# Substitutions in an antibody Fv designed against a UPF0738 protein

The target is UPF0738 protein SAMN05216565_102533, from Bacillaceae.

Target sequence: MQKKIEITEIKLNGDRFEFYTSESRFELHNIKATGQMLVDSDGLSFIYIIENEQEYLYLSLPVTVWPSLQELLNTSYMPLFITQNDEVELEGMKDELSYLISNIEGNANYGEDMVKKVEELFLNKTI

Starting Fv, with each chain numbered sequentially: VH: EVQLVQSGAEVKKPGESLKISCKGSGYTFSSRAIGWVRQMPGKGLEWMGIIYLAPSDTRYSPSFQGQVTISADKSITTAYLQWSSLKASDTAMYYCARVDFGQVISLAYWGQGTLVTVSS VL: DIVMTQTPLSSPVTLGQPASISCRSSQSLQAFDNMYLLSWLQQRPGQPPRLLIYKASNRYSGVPDRFSGSGAGTDFTLKISRVEAEDVGVYYCMQTVQKPYTFGGGTKVEIK

Predicted complex (target, then binder):
Amino acid sequence: MQKKIEITEIKLNGDRFEFYTSESRFELHNIKATGQMLVDSDGLSFIYIIENEQEYLYLSLPVTVWPSLQELLNTSYMPLFITQNDEVELEGMKDELSYLISNIEGNANYGEDMVKKVEELFLNKTI
Amino acid sequence: EVQLVQSGAEVKKPGESLKISCKGSGYTFSSRAIGWVRQMPGKGLEWMGIIYLAPSDTRYSPSFQGQVTISADKSITTAYLQWSSLKASDTAMYYCARVDFGQVISLAYWGQGTLVTVSS
Amino acid sequence: DIVMTQTPLSSPVTLGQPASISCRSSQSLQAFDNMYLLSWLQQRPGQPPRLLIYKASNRYSGVPDRFSGSGAGTDFTLKISRVEAEDVGVYYCMQTVQKPYTFGGGTKVEIK
């Protein structure tokens, strides 16, 4: 079963960055933020890990939402995953994302495409 | 350099308590989870459980639930594994490992191990 | 729990010859897309485990290119193209797709 949930839109609403998905295949009930992120180099995305009682679910943050993520890094505003049933604070996202960006910079272990895209969109380096 | 340094070997008797440690350095300790792995003499590796540190949360493998306690003290960048009443069957090597979610869920950094011997 | 079955249990090999280790899981190790949360670890005598391969086929930094991983779904393979004396030890597969994380029983590689 696919456990990936694509975030399709990030909206700034007051002091809140609201993360939305169009995904309807999963029941998003009793969701807990893990405070952990990973990199999907092949998919050119960051992943925020959430969980229900027994399994991980993977919020995918594709390149299309990276401009909003960059804006989030420059503020103290709260990131929230918004579903029809709940809103879940994405605890630790700002720190984790900053860590991942710094670890990817110049690091061939993440693959050439991922490194270039991160450097271009988060670090304002030569395209 | 990322390092996980574990406390030294222990020789204990059945019924005694024990708390062993895993000190992390070279990274932001609270940004990563710590897992514990048991290796009984001459046997393979067994996952015992994991402690997340942001937010603090502990999850045990079913066979270790209620048998051990996993904890941490962020102020001294140290995770712990403890028994309230040791058994002879607790004789094993115990490893801590950093659970990395940065690339993929992986275990790239391991402590050197703590040998626990429980005998009359 | 996801059961991880390794074969062979022991792999005696002549120096310079290949070795092949199989890992089979009781259910798919797919997180999403083609991402399989299967790792290979090496444990040399008297040492802690060392990460060799993650995501089924990705070599960890500093791991020699004679080590390669392959597979998908429930069937995975670690290959050593030319076994060296330093490769003696026990190799474990590990899944992190769901809790509790589980290991294979191990495969001992030794020089005959």

Every structure, contact and outcome here comes from computational prediction, not measurement.

1. What does light-chain F32S do in CDR-L1? Result: The mutant comes out behind the starting design in the prediction. The phenylalanine rests against target K4, D40, I47 and Y58, while the serine has no reliable placement. A small polar side chain probably cannot cover the same surface. The starting design remains the current lead.

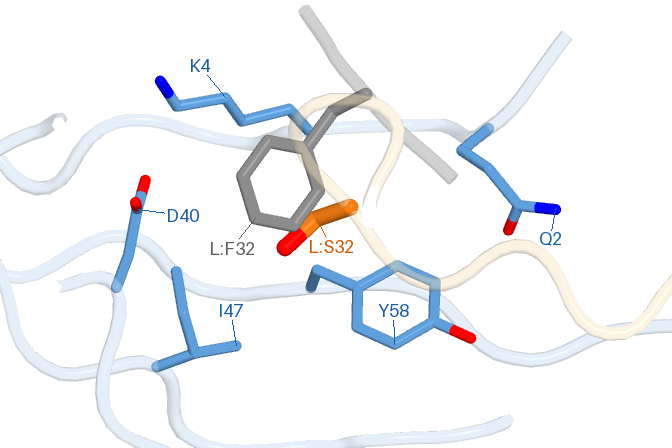
Light-chain F32S with target K4, D40, I47 and Y58, showing the old side chain in gray, the new one in orange and target residues in blue. The close-ups each come from a single predicted structure, whose polar contacts are dashed; the description keeps to bonds found in a majority of the models.

2. How does light-chain A31L fare next door? Result: It falls behind the current lead. The alanine lies against target Y58, and the leucine's position is uncertain. There may be little room for more than a methyl group beside that ring.

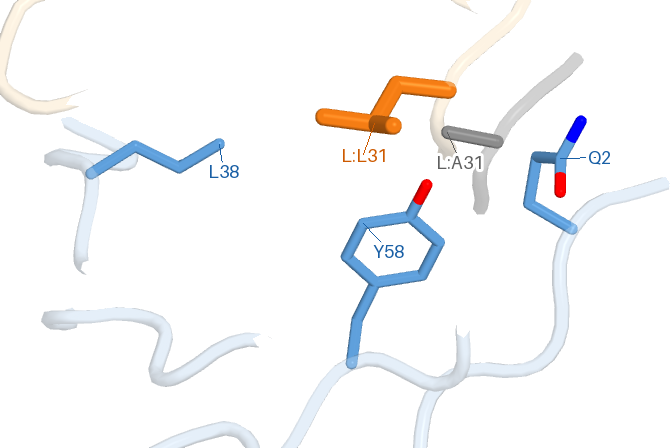
Light-chain A31L with target Q2, L38 and Y58.

3. What happens when heavy-chain G102L, in CDR-H3, joins light-chain F32L? Result: The prediction puts the pair behind. The glycine forms a backbone-to-backbone hydrogen bond with V39, on a target strand. Adding a side chain could hinder that close approach, and losing the light-chain ring could also hurt. The new contacts are unresolved, and the two effects cannot be separated.

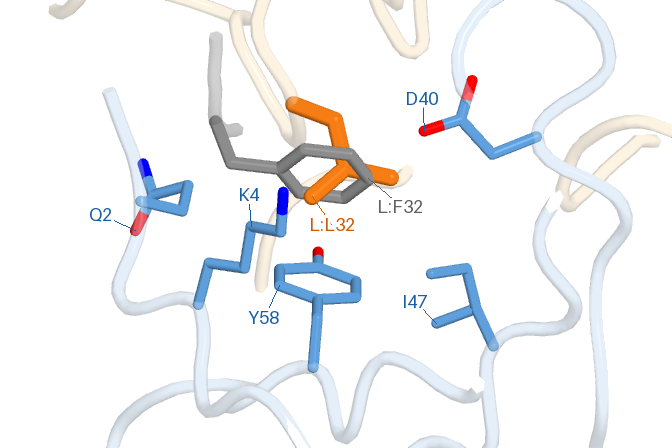
Light-chain F32L with target K4, D40, I47 and Y58.

4. What about heavy-chain A54S in CDR-H2 with heavy-chain V104I in CDR-H3? Result: This mutant finishes about level, and neither substitution is kept. The alanine only grazes target G35, as the valine does target L38. Mild changes at such marginal contacts plausibly matter little, though neither new residue can be placed with confidence.

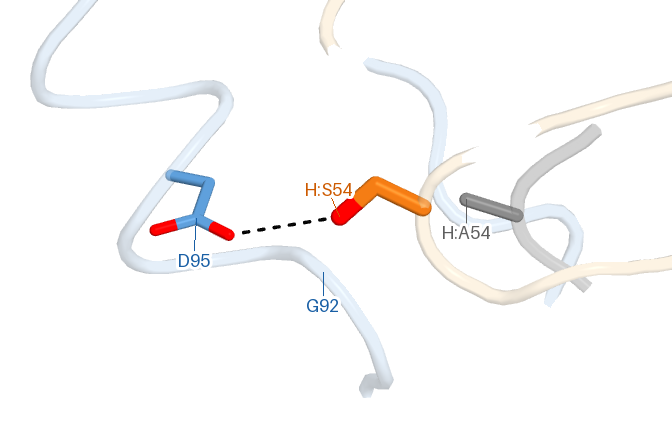
Heavy-chain A54S with target G92 and D95.

5. Where does heavy-chain F101Q, in CDR-H3, land? Result: Behind the current lead. The ring leans on target strand residues Q36 and I49. The glutamine's contacts are unclear, but its polar amide is probably a poorer partner for that hydrophobic isoleucine.

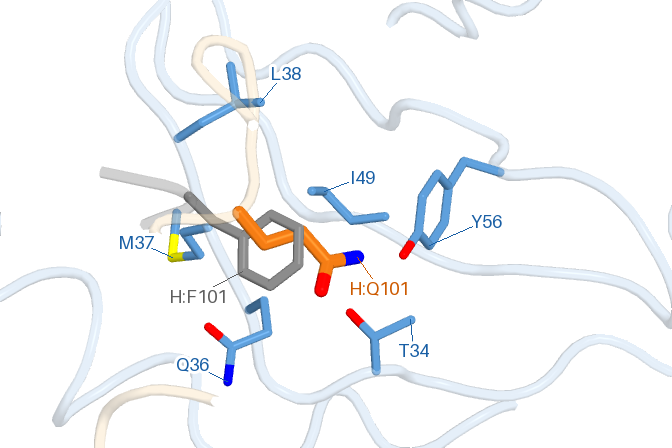
Heavy-chain F101Q overlaid on the earlier design's pose, with target Q36, L38, I49 and Y56.

6. How do heavy-chain G102W and light-chain A31Q do together? Result: They come out behind. Both enlarge small residues, the glycine bonded to the backbone of target V39 and the alanine beside target Y58. Crowding is plausible at either site, but there is no dependable structure to show it.

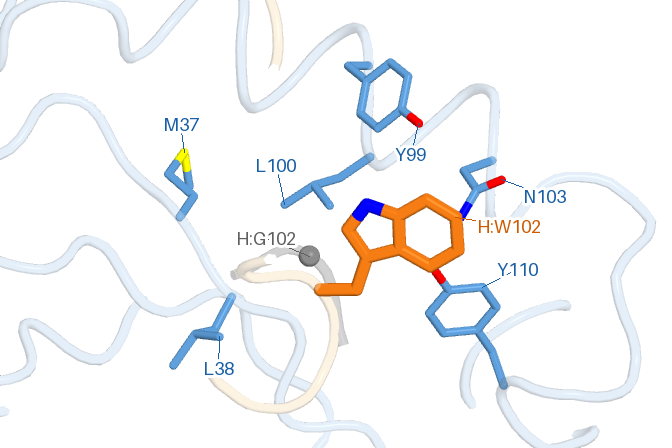
Heavy-chain G102W with target M37, L38, Y99, L100 and Y110.

7. What is the effect of light-chain D33Y in CDR-L1? Result: The mutant trails in the prediction. The aspartate forms a salt bridge with target K4, although it also sits near the like charge of target D40. The tyrosine is not reliably located, but being neutral it would remove both effects, which suggests that the bridge outweighs the repulsion.

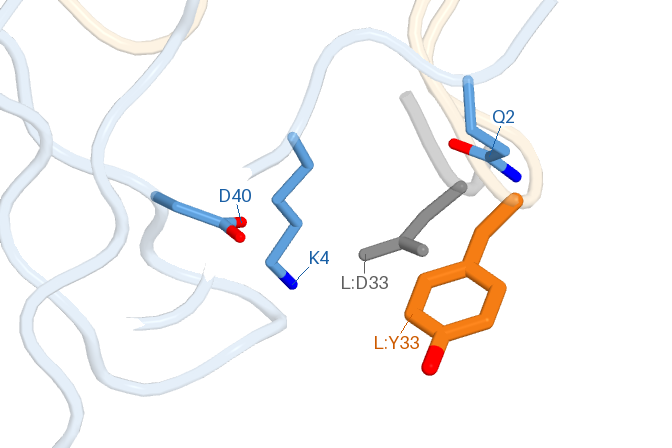
Light-chain D33Y overlaid on the earlier design's pose, with target Q2, K4 and D40.

8. How does light-chain F32D compare? Result: It ends up behind. An aspartate could in principle pair with target K4, but no convincing arrangement emerges. It gives up the ring that covers target I47 and Y58, and it may also repel target D40.

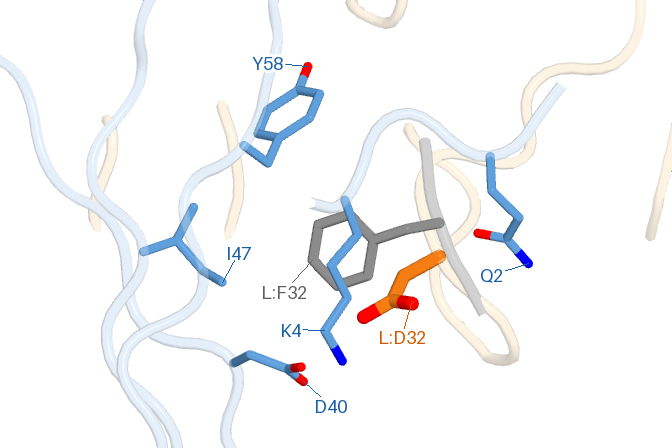
Light-chain F32D overlaid on the earlier design's pose, with target K4, D40, I47 and Y58.

9. What comes of combining light-chain A31S and D33I? Result: The current lead stays ahead. Serine adds a hydroxyl where alanine meets target Y58, and isoleucine cannot keep the salt bridge to target K4. With the new contacts unknown, either could be responsible.

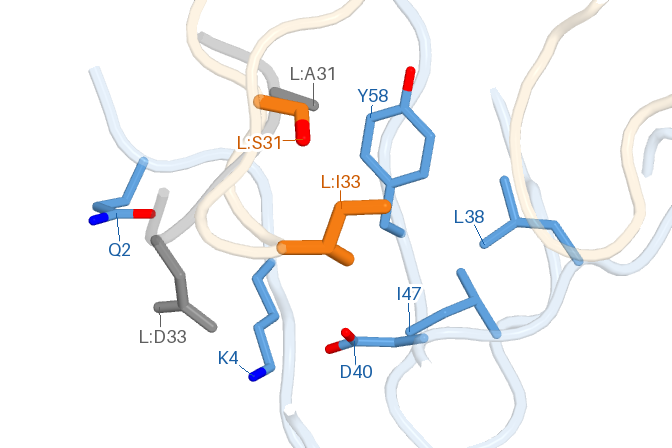
Light-chain A31S and D33I overlaid on the earlier design's pose, with target K4, D40 and Y58.

10. What does light-chain D33V do by itself? Result: It comes out behind. The valine's placement is uncertain, but like tyrosine and isoleucine it has no charge to offer target K4. The lost salt bridge is the simplest shared explanation.

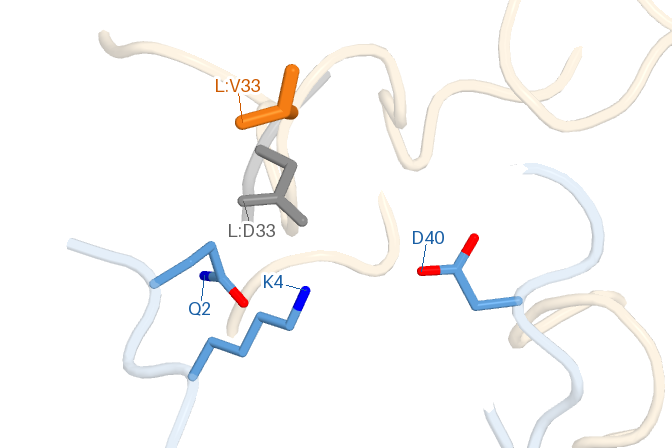
Light-chain D33V with target Q2, K4 and D40.

11. How does light-chain A31Q fare alongside light-chain K99Y, in CDR-L3? Result: The combination is predicted to fall behind. The lysine forms a salt bridge with target E51 and lies along target Y56. Tyrosine removes that charge, while glutamine adds bulk near target Y58. Neither is clearly positioned, and neither can be singled out.

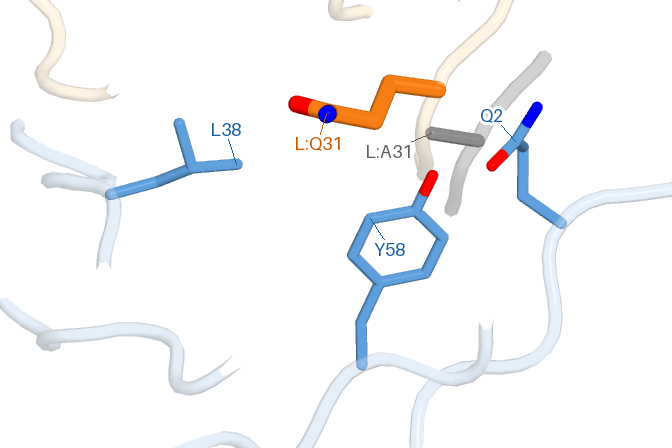
Light-chain A31Q with target Q2, L38 and Y58.

12. What happens with light-chain F32H? Result: The prediction places it behind. Histidine keeps a flat ring, but a smaller and more polar one, and its contacts are unresolved. The patch around target I47 and Y58 seems to prefer phenylalanine's broad hydrophobic face.

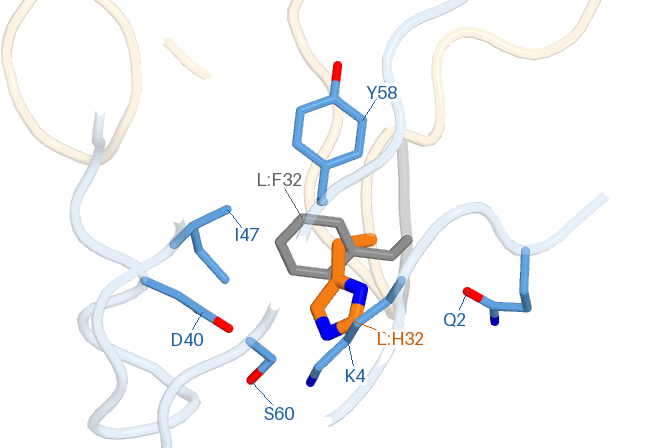
Light-chain F32H overlaid on the earlier design's pose, with target K4, D40, I47 and Y58.

13. Where does heavy-chain R32N, in CDR-H1, finish? Result: Behind the current lead. The arginine reaches a target helix, forming a salt bridge with E96 and both touching and hydrogen bonding to Y99. The model does not settle where asparagine sits, but it is uncharged and probably too short to do the same work.

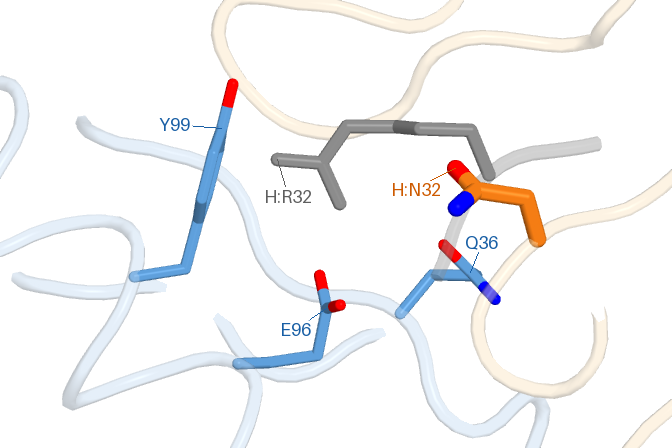
Heavy-chain R32N with target Q36, E96 and Y99.

14. What about light-chain F32I together with K99Q? Result: This pair comes out behind, so the starting design is still the current lead. The mutant loses both the ring against target I47 and Y58 and the charge paired with target E51. No trustworthy picture of the replacements emerges, and either loss could matter.

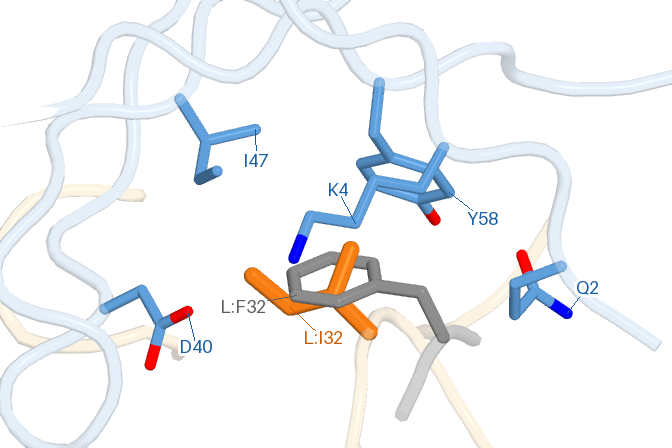
Light-chain F32I with target K4, D40, I47 and Y58.

15. How does heavy-chain D57R, in CDR-H2, do with light-chain K99L? Result: The mutant comes out far ahead in the prediction, and both substitutions are carried forward. The aspartate has no lasting target contact, whereas the arginine lies against target K32, hydrogen bonds to the backbone of target A33 and forms a salt bridge with target E51. The leucine gives up the lysine's bridge and only brushes target E51, Q54 and Y56, so the job of pairing with that glutamate shifts toward the heavy chain. Nearby, heavy-chain Y52 and P55 gain contact with target T34, Y52 adds a hydrogen bond to target E51, and heavy-chain R59 is no longer close to the like charge of target K32. This richer CDR-H2 network plausibly explains the gain, but neither substitution is tested alone, so the credit belongs to the pair.

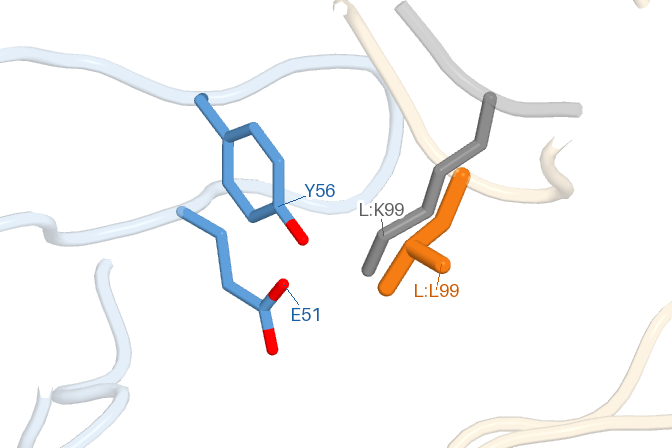
Light-chain K99L with target E51 and Y56.

16. What does light-chain Q30E, in CDR-L1, do to the current lead? Result: It comes out ahead and is kept. The glutamine only skims target Q2, and the glutamate touches target M1 and K3 just as lightly. Elsewhere, heavy-chain P55 loses a contact with target E91. These contacts do not explain the gain, though a negative charge may suit the target's lysine-rich N-terminus.

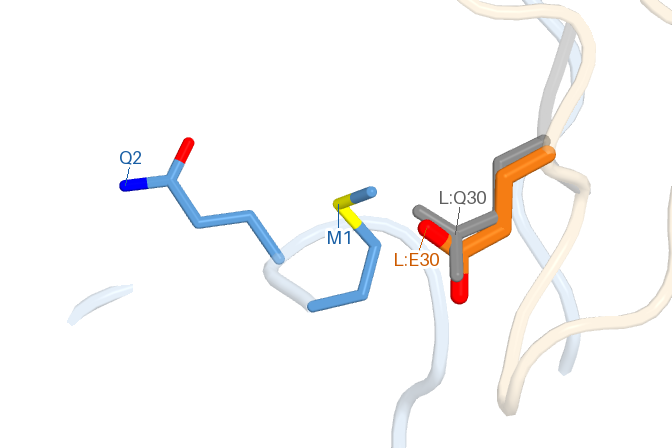
Light-chain Q30E with target M1 and Q2.

The best design overall carries heavy-chain D57R with light-chain Q30E and K99L. It finishes far ahead of the start in the prediction, and its interface is modelled with moderate confidence.

Final sequence: VH: EVQLVQSGAEVKKPGESLKISCKGSGYTFSSRAIGWVRQMPGKGLEWMGIIYLAPSRTRYSPSFQGQVTISADKSITTAYLQWSSLKASDTAMYYCARVDFGQVISLAYWGQGTLVTVSS VL: DIVMTQTPLSSPVTLGQPASISCRSSQSLEAFDNMYLLSWLQQRPGQPPRLLIYKASNRYSGVPDRFSGSGAGTDFTLKISRVEAEDVGVYYCMQTVQLPYTFGGGTKVEIK

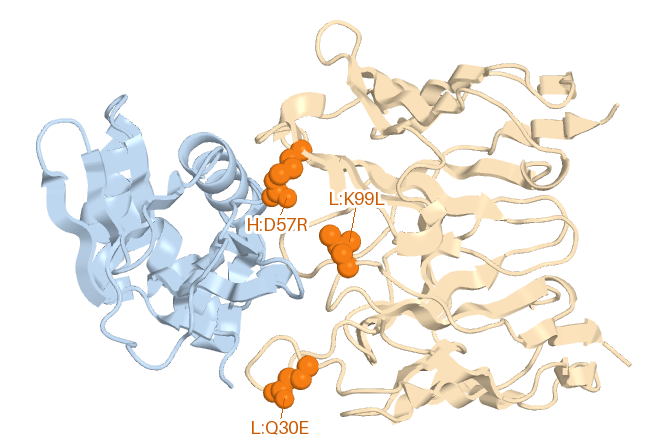
The final complex, with the target in pale blue, the binder in pale orange and the side chains that differ from the start as orange spheres.

So what does this target want from a binder? On its strands, the predictions favor aromatic and hydrophobic side chains: light-chain F32 over target I47 and Y58, and heavy-chain F101 against target Q36 and I49. Beside these rings they favor small residues, light-chain A31 at target Y58 and, less certainly, heavy-chain G102, whose backbone bonds to target M37 and V39 in the final model. Heavy-chain Y52 and I105 and light-chain Y101 surround target Y56, and heavy-chain Q103 meets target N109 and Y110, but these four positions are never varied.

The predictions also favor matched charges: heavy-chain R32 with target E96, light-chain D33 with target K4, and heavy-chain R57 and R59 with target E51, accompanied by leucine at light-chain 99. Glutamate is preferred to glutamine at light-chain 30.

They argue against replacing either phenylalanine with something smaller or more polar, enlarging light-chain A31 or perhaps heavy-chain G102, and removing a salt bridge without giving the target's charge another partner.